Mutating a nanobody against MqsR

The target is MqsR, a bacterial protein known as the motility quorum-sensing regulator. Its site combines a helical surface (Ser45, Gln48, Thr49, Thr53, Cys54), strand residues (Ser75, Trp76, Met80) and loop residues (Asp51, Arg77, Gly78).

Target sequence: MEKRRAHYDLRAIQAQMSTVAGLRMTVTARHDALRAGVSLQAAVSIIQTLDQTCFYKSMTTHRSHDVWQDVYHGSWRGRMLYIKFQQDATGYFTISFKDI

Starting nanobody: EVQLVESGGGLVQPGGSLRLSCAASGYTSSILETGWYRQAPGKGREFVAAIFSNGFTDYADSVKGRFTISRDNSKNTVYLQMNSLRAEDTAVYYCAARLHRFLPKLYWGQGTQVTVSS

Predicted starting complex, target first:
Amino acid sequence: MEKRRAHYDLRAIQAQMSTVAGLRMTVTARHDALRAGVSLQAAVSIIQTLDQTCFYKSMTTHRSHDVWQDVYHGSWRGRMLYIKFQQDATGYFTISFKDI
Amino acid sequence: EVQLVESGGGLVQPGGSLRLSCAASGYTSSILETGWYRQAPGKGREFVAAIFSNGFTDYADSVKGRFTISRDNSKNTVYLQMNSLRAEDTAVYYCAARLHRFLPKLYWGQGTQVTVSS
């Protein structure tokens, strides 16, 4: 399923992800960020640049129709980035961080 | 469409200052980010600084503390104040803007030469 409105509060995501520890990146997201030449500290900064105009879509997975993932398109030093957030019981986490 | 016109480049002594201007016209309300890039002879284009629509600023490590990016929305103009200039700052400086996410292309100005020489 997809929708045109963010499921999660971006400001709350940014507050949690103001440090490297708060990113809570999946292994895949971390690997993709490194492939893009983005350090973990740079990823924190990129997430702080986002606003609502960067929102692309929210979507559910095939495995879980109740779990939403918010997709943003970030801009960083001449590149466009695909950034995806999800929530679990302990907070927000970053499940995608890659070049578009 | 957005058009960008840079100004303020020139010849300056080491330790001197210059202020670059990037005047935008056209669909300026859609600008997500305005940035400065530079290209020295024989080198690739490198990032210098950017200012985002929400006010966040980003600087390359090589210029942090010496350069300041700012924006005057009433004039649709972004400035780069360059202090404590060094010979390695010599380059053509380009203004670039990125519009909304559905327009991922960077729009570039024509560039302005900055030369730091004794």

Numbering runs sequentially along each chain and follows no antibody scheme. All structures and binding effects here come from computation, not experiment. Each variant is built on and compared with the baseline, the best design so far. Mutations always refer to the binder.

The first variant is F56T/D58N, in CDR2. Phe56 rests on target Ser45, Gln48 and Thr49, while Asp58 lies against target Trp76 and forms a salt bridge with Arg77. Following F56T/D58N, the nanobody is predicted to bind far more weakly. No reliable pose emerges. An aromatic surface and a charge pair disappear together, and either loss could be responsible.

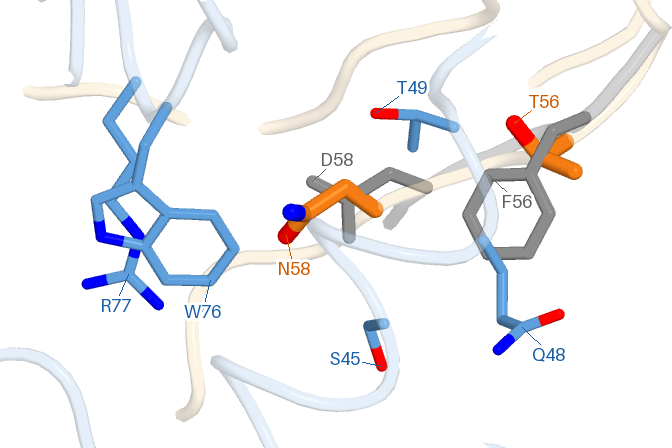
F56T/D58N, with old side chains in gray, new ones in orange, and target Ser45, Gln48, Thr49, Trp76 and Arg77 in blue. Throughout, dashed lines are the polar contacts of just the one model drawn; some don't hold up in repeat predictions, and the text doesn't count them.

L32V shortens Leu32, a CDR1 residue that only grazes target Thr53. The mutation compromises predicted affinity. Valine grazes the same residue, but binder Arg101 loses its hydrogen bonds to the target backbone at Thr53 and Phe55, suggesting that leucine helps support CDR3.

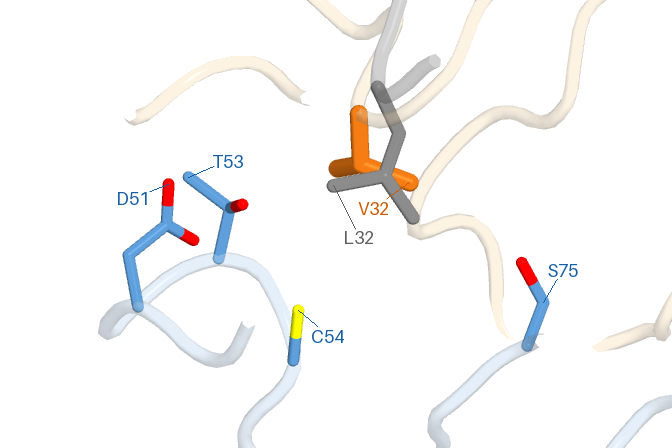
L32V beside target Asp51, Thr53, Cys54 and Ser75.

In Y59Q/H100S, Tyr59 of CDR2 bonds to target Arg77 through its backbone, and His100 of CDR3 has no lasting contact. The modelled grip neither tightens nor loosens. Gln59 keeps the backbone bond and Ser100 stays unengaged, so neither side chain seems important in this pose.

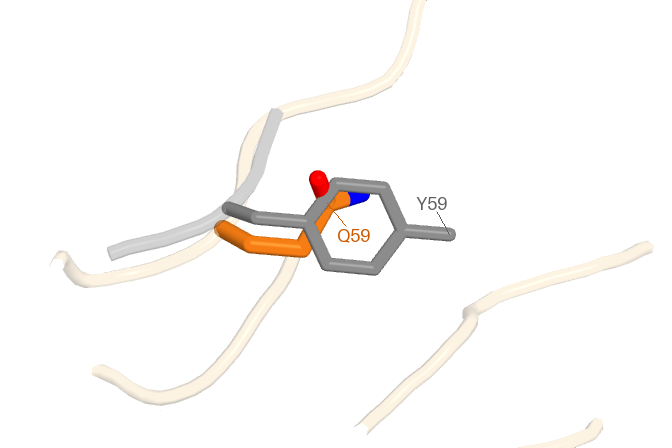
Y59Q, with no target residue near enough to draw.

F52Q/S53H alters two CDR2 neighbors: Phe52 lies against target Thr49 and Ser75, and Ser53 hydrogen-bonds to target Asp51. With both mutations in place, computed binding stays about level. Gln52 bonds to the backbone of target Ser75, His53 brushes Thr49, and binder Glu33 gains bonds to the target's Arg77–Gly78 backbone. These polar gains may offset the losses.

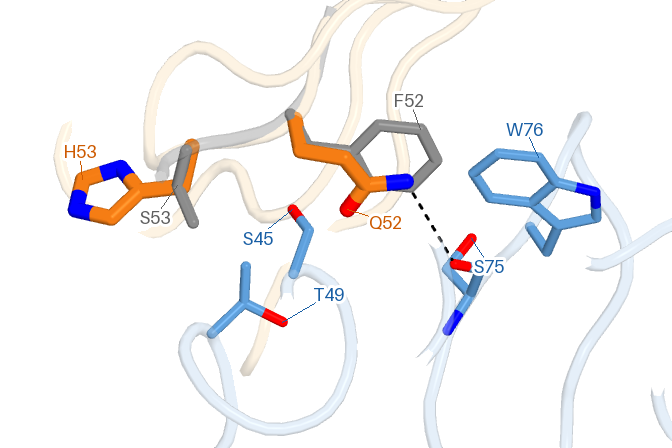
F52Q/S53H near target Ser45, Thr49, Ser75 and Trp76, with the old binder laid onto the new pose.

R101S replaces Arg101 of CDR3, which bonds to the target backbone at Thr53 and Phe55 and contacts Cys54 and Phe55. Following R101S, the nanobody is expected to bind more strongly, and this becomes the baseline. Serine touches target His73 and bonds to its backbone, while binder Phe102 settles against target Phe55 and His73. Removing the long side chain probably makes room for this aromatic neighbor.

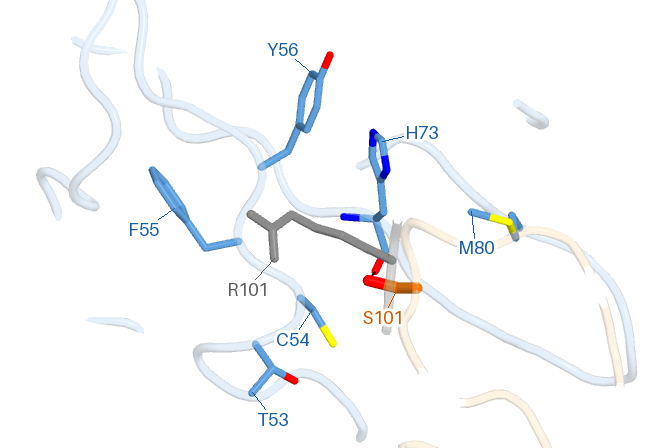
R101S among target Thr53, Cys54, Phe55, Tyr56, His73 and Met80.

Next comes L32R/R98D. Leu32 now contacts target Cys54; Arg98, in CDR3, lies against target Ser75 and Met80 and bonds to Ser75 and the Gly78 backbone. The pair severely compromises predicted affinity, leaving no dependable pose. Aspartate likely cannot match arginine's reach or donate its hydrogen bonds, though the new charge at 32 may also be costly.

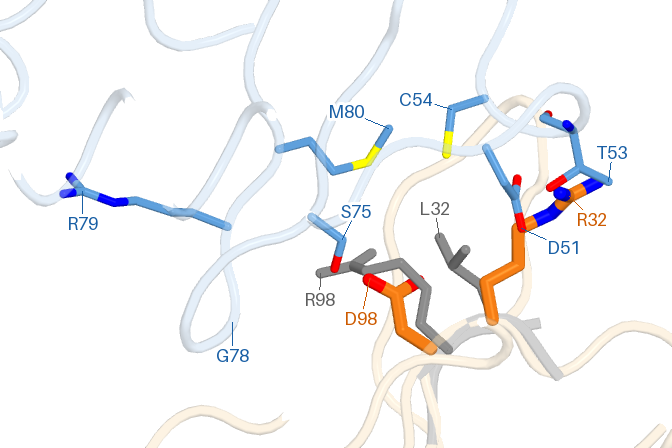
L32R/R98D near target Asp51, Cys54, Ser75, Gly78 and Met80, with the variant laid onto the earlier pose.

L103G removes a CDR3 side chain that scarcely reaches target Met80. The modelled grip tightens, and L103G joins R101S in the baseline. The glycine backbone bonds to target Thr53, and the pose shifts: binder Leu32 moves onto target Thr49, and binder Phe52 gains target Ser45, while binder Glu33 and Phe52 both let go of target Ser75. Glycine's small size and flexibility plausibly let the loop approach the helical surface.

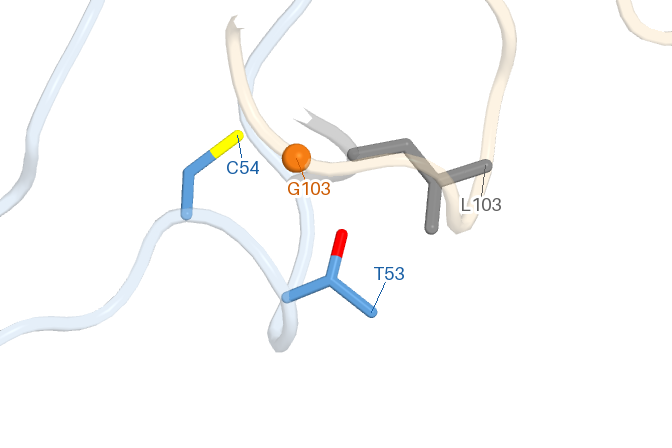
L103G beside target Thr53 and Cys54, with the old binder laid onto the new pose.

L32F/Y59S changes Leu32, now on target Thr49, and Tyr59, still bonded through its backbone to target Arg77. With these in place, computed binding falls. Ser59 keeps that bond, but Phe32 lies on target Cys54 and Ser75, and binder Phe52 leaves target Ser45 and Ile46. The larger ring may push the binder back toward its earlier position, although its effect is not isolated.

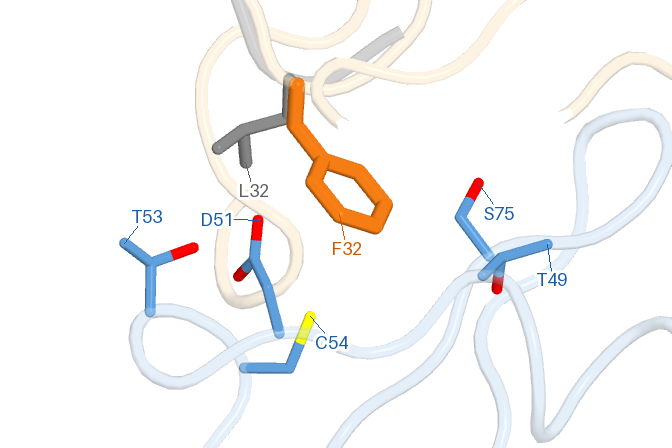
L32F near target Thr49, Cys54 and Ser75, with the old binder laid onto the new pose.

In F56H/Y59D, the outgoing Phe56 covers target Gln41, Ala42, Ser45 and Trp76, and Tyr59 supplies its backbone bond to target Arg77. Following these mutations, predicted binding is much weaker. His56 finds no stable contact, and Asp59 only skims Arg77. The smaller, more polar ring probably suits this patch poorly, but the lost bond at 59 could matter too.

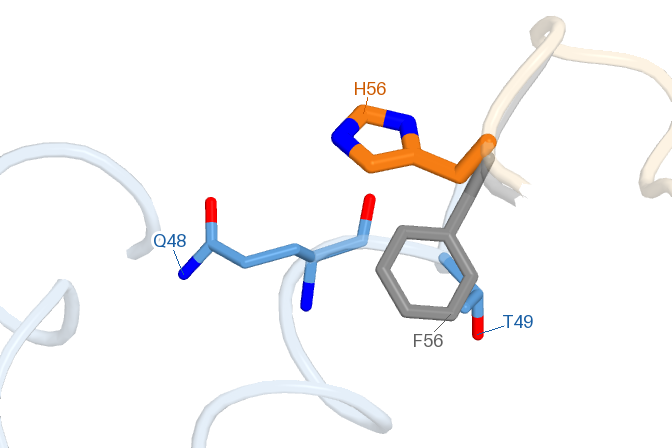
F56H near target Gln48 and Thr49, with the old binder laid onto the new pose.

F52Y adds a hydroxyl to Phe52, which sits against target Ser45, Ile46, Thr49 and Trp76. The mutation lowers expected affinity. Tyrosine keeps Thr49 and Trp76 and bonds to the Arg77 backbone, but the pose shifts and binder Asn54 loses its bond to target Ser45. Satisfying the hydroxyl appears to draw the ring off the helix.

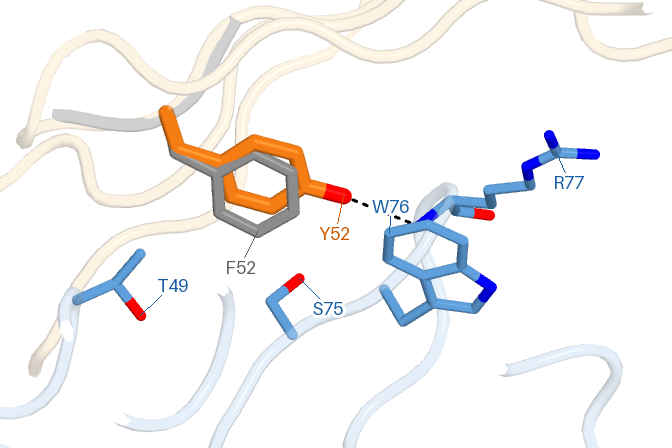
F52Y among target Thr49, Ser75, Trp76 and Arg77, with the old binder laid onto the new pose.

H100Y enlarges His100, which in this baseline rests on target Asp51. The modelled grip loosens sharply. Tyrosine contacts target Thr53 instead, and the binder gives up the contacts with Thr49, Gly78 and Ser45 that came with L103G. A position that tolerated serine in the starting pose now seems unable to take a bulkier ring.

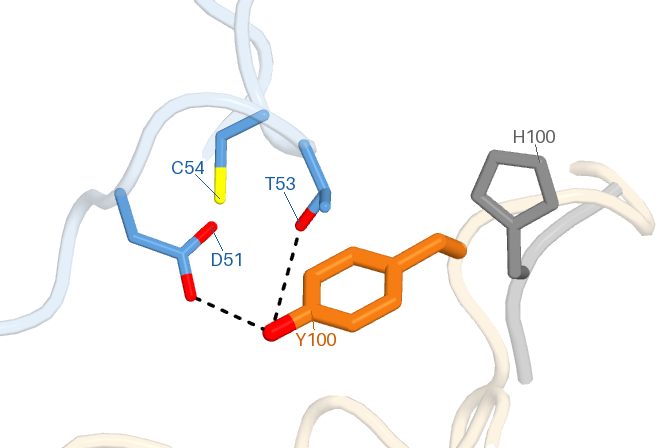
H100Y beside target Asp51, Thr53 and Cys54, with the old binder laid onto the new pose.

F52I puts a branched aliphatic side chain in place of the ring that spans target Ser45, Ile46, Thr49 and Trp76. With F52I in place, computed binding drops. Isoleucine retains the three helical contacts but misses Trp76, and the pose shifts. Taken with F52Y, this suggests that the position works best when it joins helix and strand.

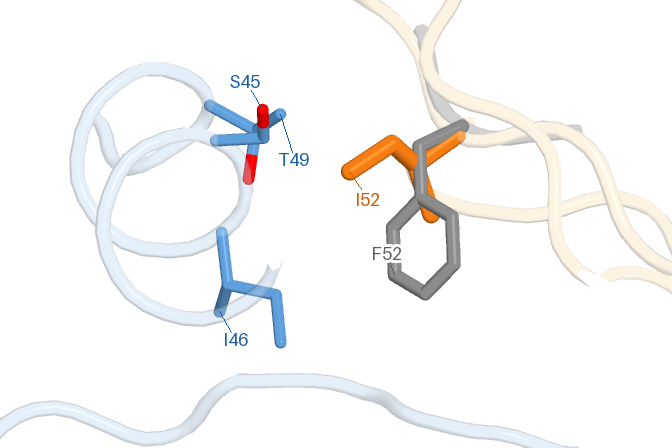
F52I against target Ser45, Ile46 and Thr49, with the old binder laid onto the new pose.

F56R/R98Y replaces Phe56, on target Gln41, Ala42, Ser45 and Trp76, and Arg98, now bonded to both the side chain and backbone of target Thr49. Following this exchange, the nanobody is predicted to bind far more weakly. It adopts a different pose, with Arg56 on target Gln48 and Thr49 and Tyr98 on target Ser75 and Met80. Neither takes over its predecessor's role, and their costs cannot be separated.

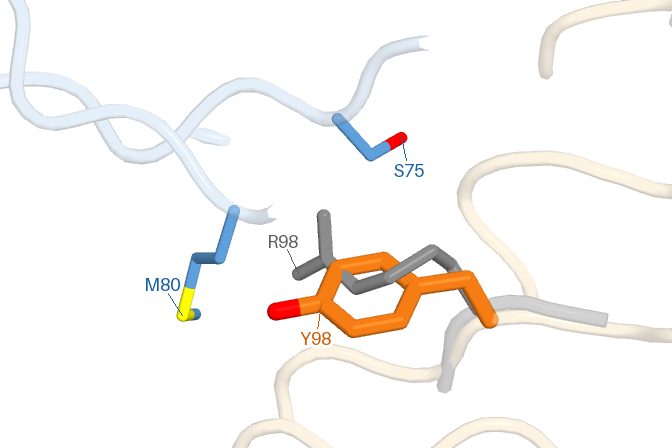
R98Y beside target Ser75 and Met80, with the old binder laid onto the new pose.

L32V/F52Y alters two residues that share target Thr49, with Phe52 also touching Ser45, Ile46 and Trp76. The combination compromises predicted affinity. Val32 only brushes target Ser75, and Tyr52 again bonds to the target's Arg77 backbone in a shifted pose. Shortening residue 32 apparently does not help accommodate the tyrosine.

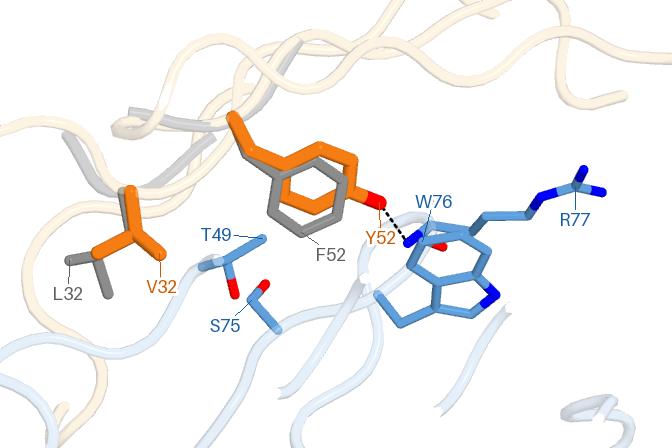
L32V/F52Y near target Thr49, Ser75, Trp76 and Arg77, with the old binder laid onto the new pose.

Y59R places a positive charge at Tyr59, whose link to target Arg77 runs through the backbone. The modelled grip is essentially unchanged. The bond survives, as it does with glutamine and serine, so side-chain identity probably matters little here, aspartate being a possible exception.

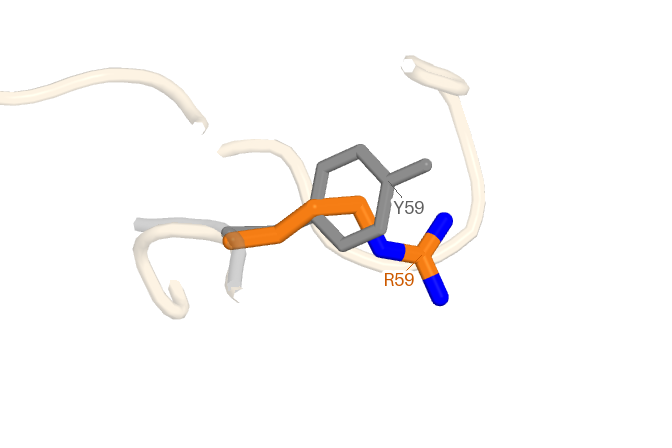
Y59R, with no target residue close enough to show.

L32N/H100K changes Leu32, on target Thr49, and His100, on target Asp51. With both in place, computed binding falls. Asn32 bonds to the Thr49 backbone while binder Arg98 loses its own bond there, perhaps through competition. Lys100 hardly reaches Asp51, so the opposite charges yield no salt bridge.

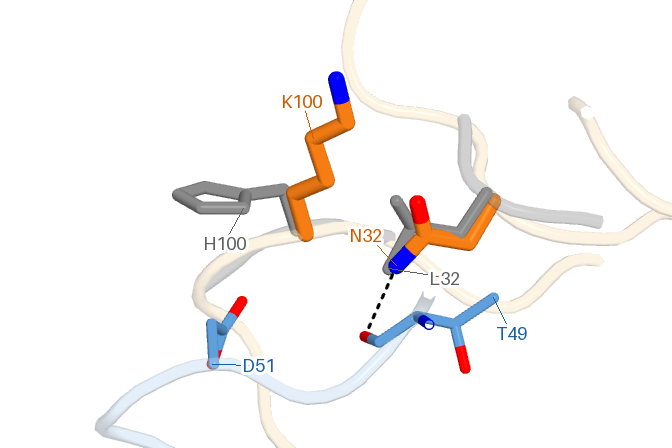
L32N/H100K beside target Thr49 and Asp51.

N54P substitutes Asn54 of CDR2, which hydrogen-bonds to target Ser45. Following N54P, predicted binding is much weaker. Proline lies on target Thr49, and in the shifted pose binder Phe52 leaves target Ser45 and Ile46. Proline has no polar side chain to keep the bond, and its rigid ring may also distort the loop.

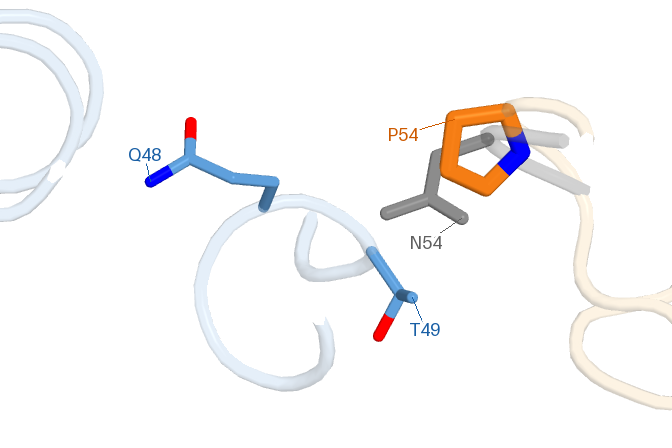
N54P near target Gln48 and Thr49, with the old binder laid onto the new pose.

N54T/S101G changes Asn54, bonded to target Ser45, and Ser101, whose backbone now bonds to target Asp51. The pair boosts predicted affinity and becomes the baseline. Thr54 keeps the bond and adds packing against target Ser45 and Gln48, although binder Phe52 loses target Thr49. Gly101 retains the backbone bond. Threonine's combination of hydroxyl and methyl may explain the gain, but glycine's flexibility could equally contribute.

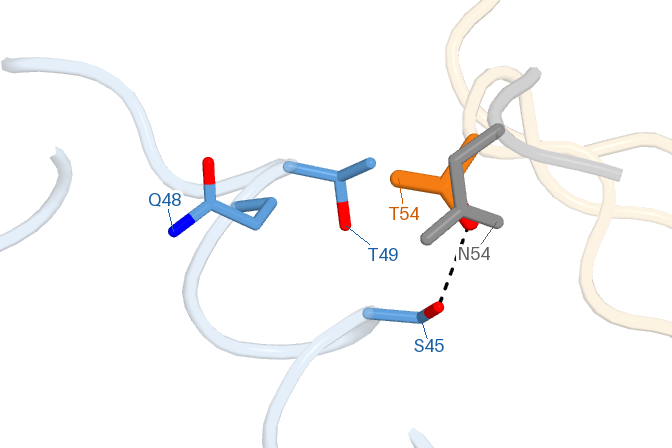
N54T beside target Ser45, Gln48 and Thr49.

The best design overall therefore carries N54T/R101G/L103G. It has a confidently modelled interface and is predicted to bind far better than the starting nanobody.

Final nanobody: EVQLVESGGGLVQPGGSLRLSCAASGYTSSILETGWYRQAPGKGREFVAAIFSTGFTDYADSVKGRFTISRDNSKNTVYLQMNSLRAEDTAVYYCAARLHGFGPKLYWGQGTQVTVSS

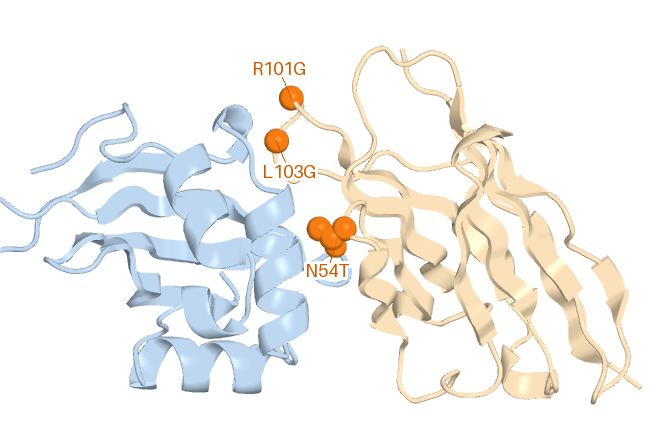
The final complex, with the target in pale blue, the binder in pale orange and side chains that differ from the start as orange spheres.

For this target, the predictions favor a CDR2 that joins the helix to Trp76, using phenylalanines at 52 and 56, with a small hydrogen-bonding residue at 54 facing target Ser45. Target Arg77 is held by binder Asp58, framework Tyr37 and Phe47, and the backbone of residue 59, whose side chain can vary. Binder Leu32 and Arg98 meet target Thr49. In CDR3, the predictions favor histidine at 100 and minimal side chains at 101 and 103, whose backbones bond to target Asp51 and Thr53, with Pro104 resting on target His73 and Met80.

They disfavor proline at 54, tyrosine at 100, tyrosine or isoleucine at 52, and the replacements tried for Leu32. Every variant that replaces Phe56, Asp58 or Arg98 is predicted to bind far more weakly, so these are best kept, although each is changed only alongside another residue.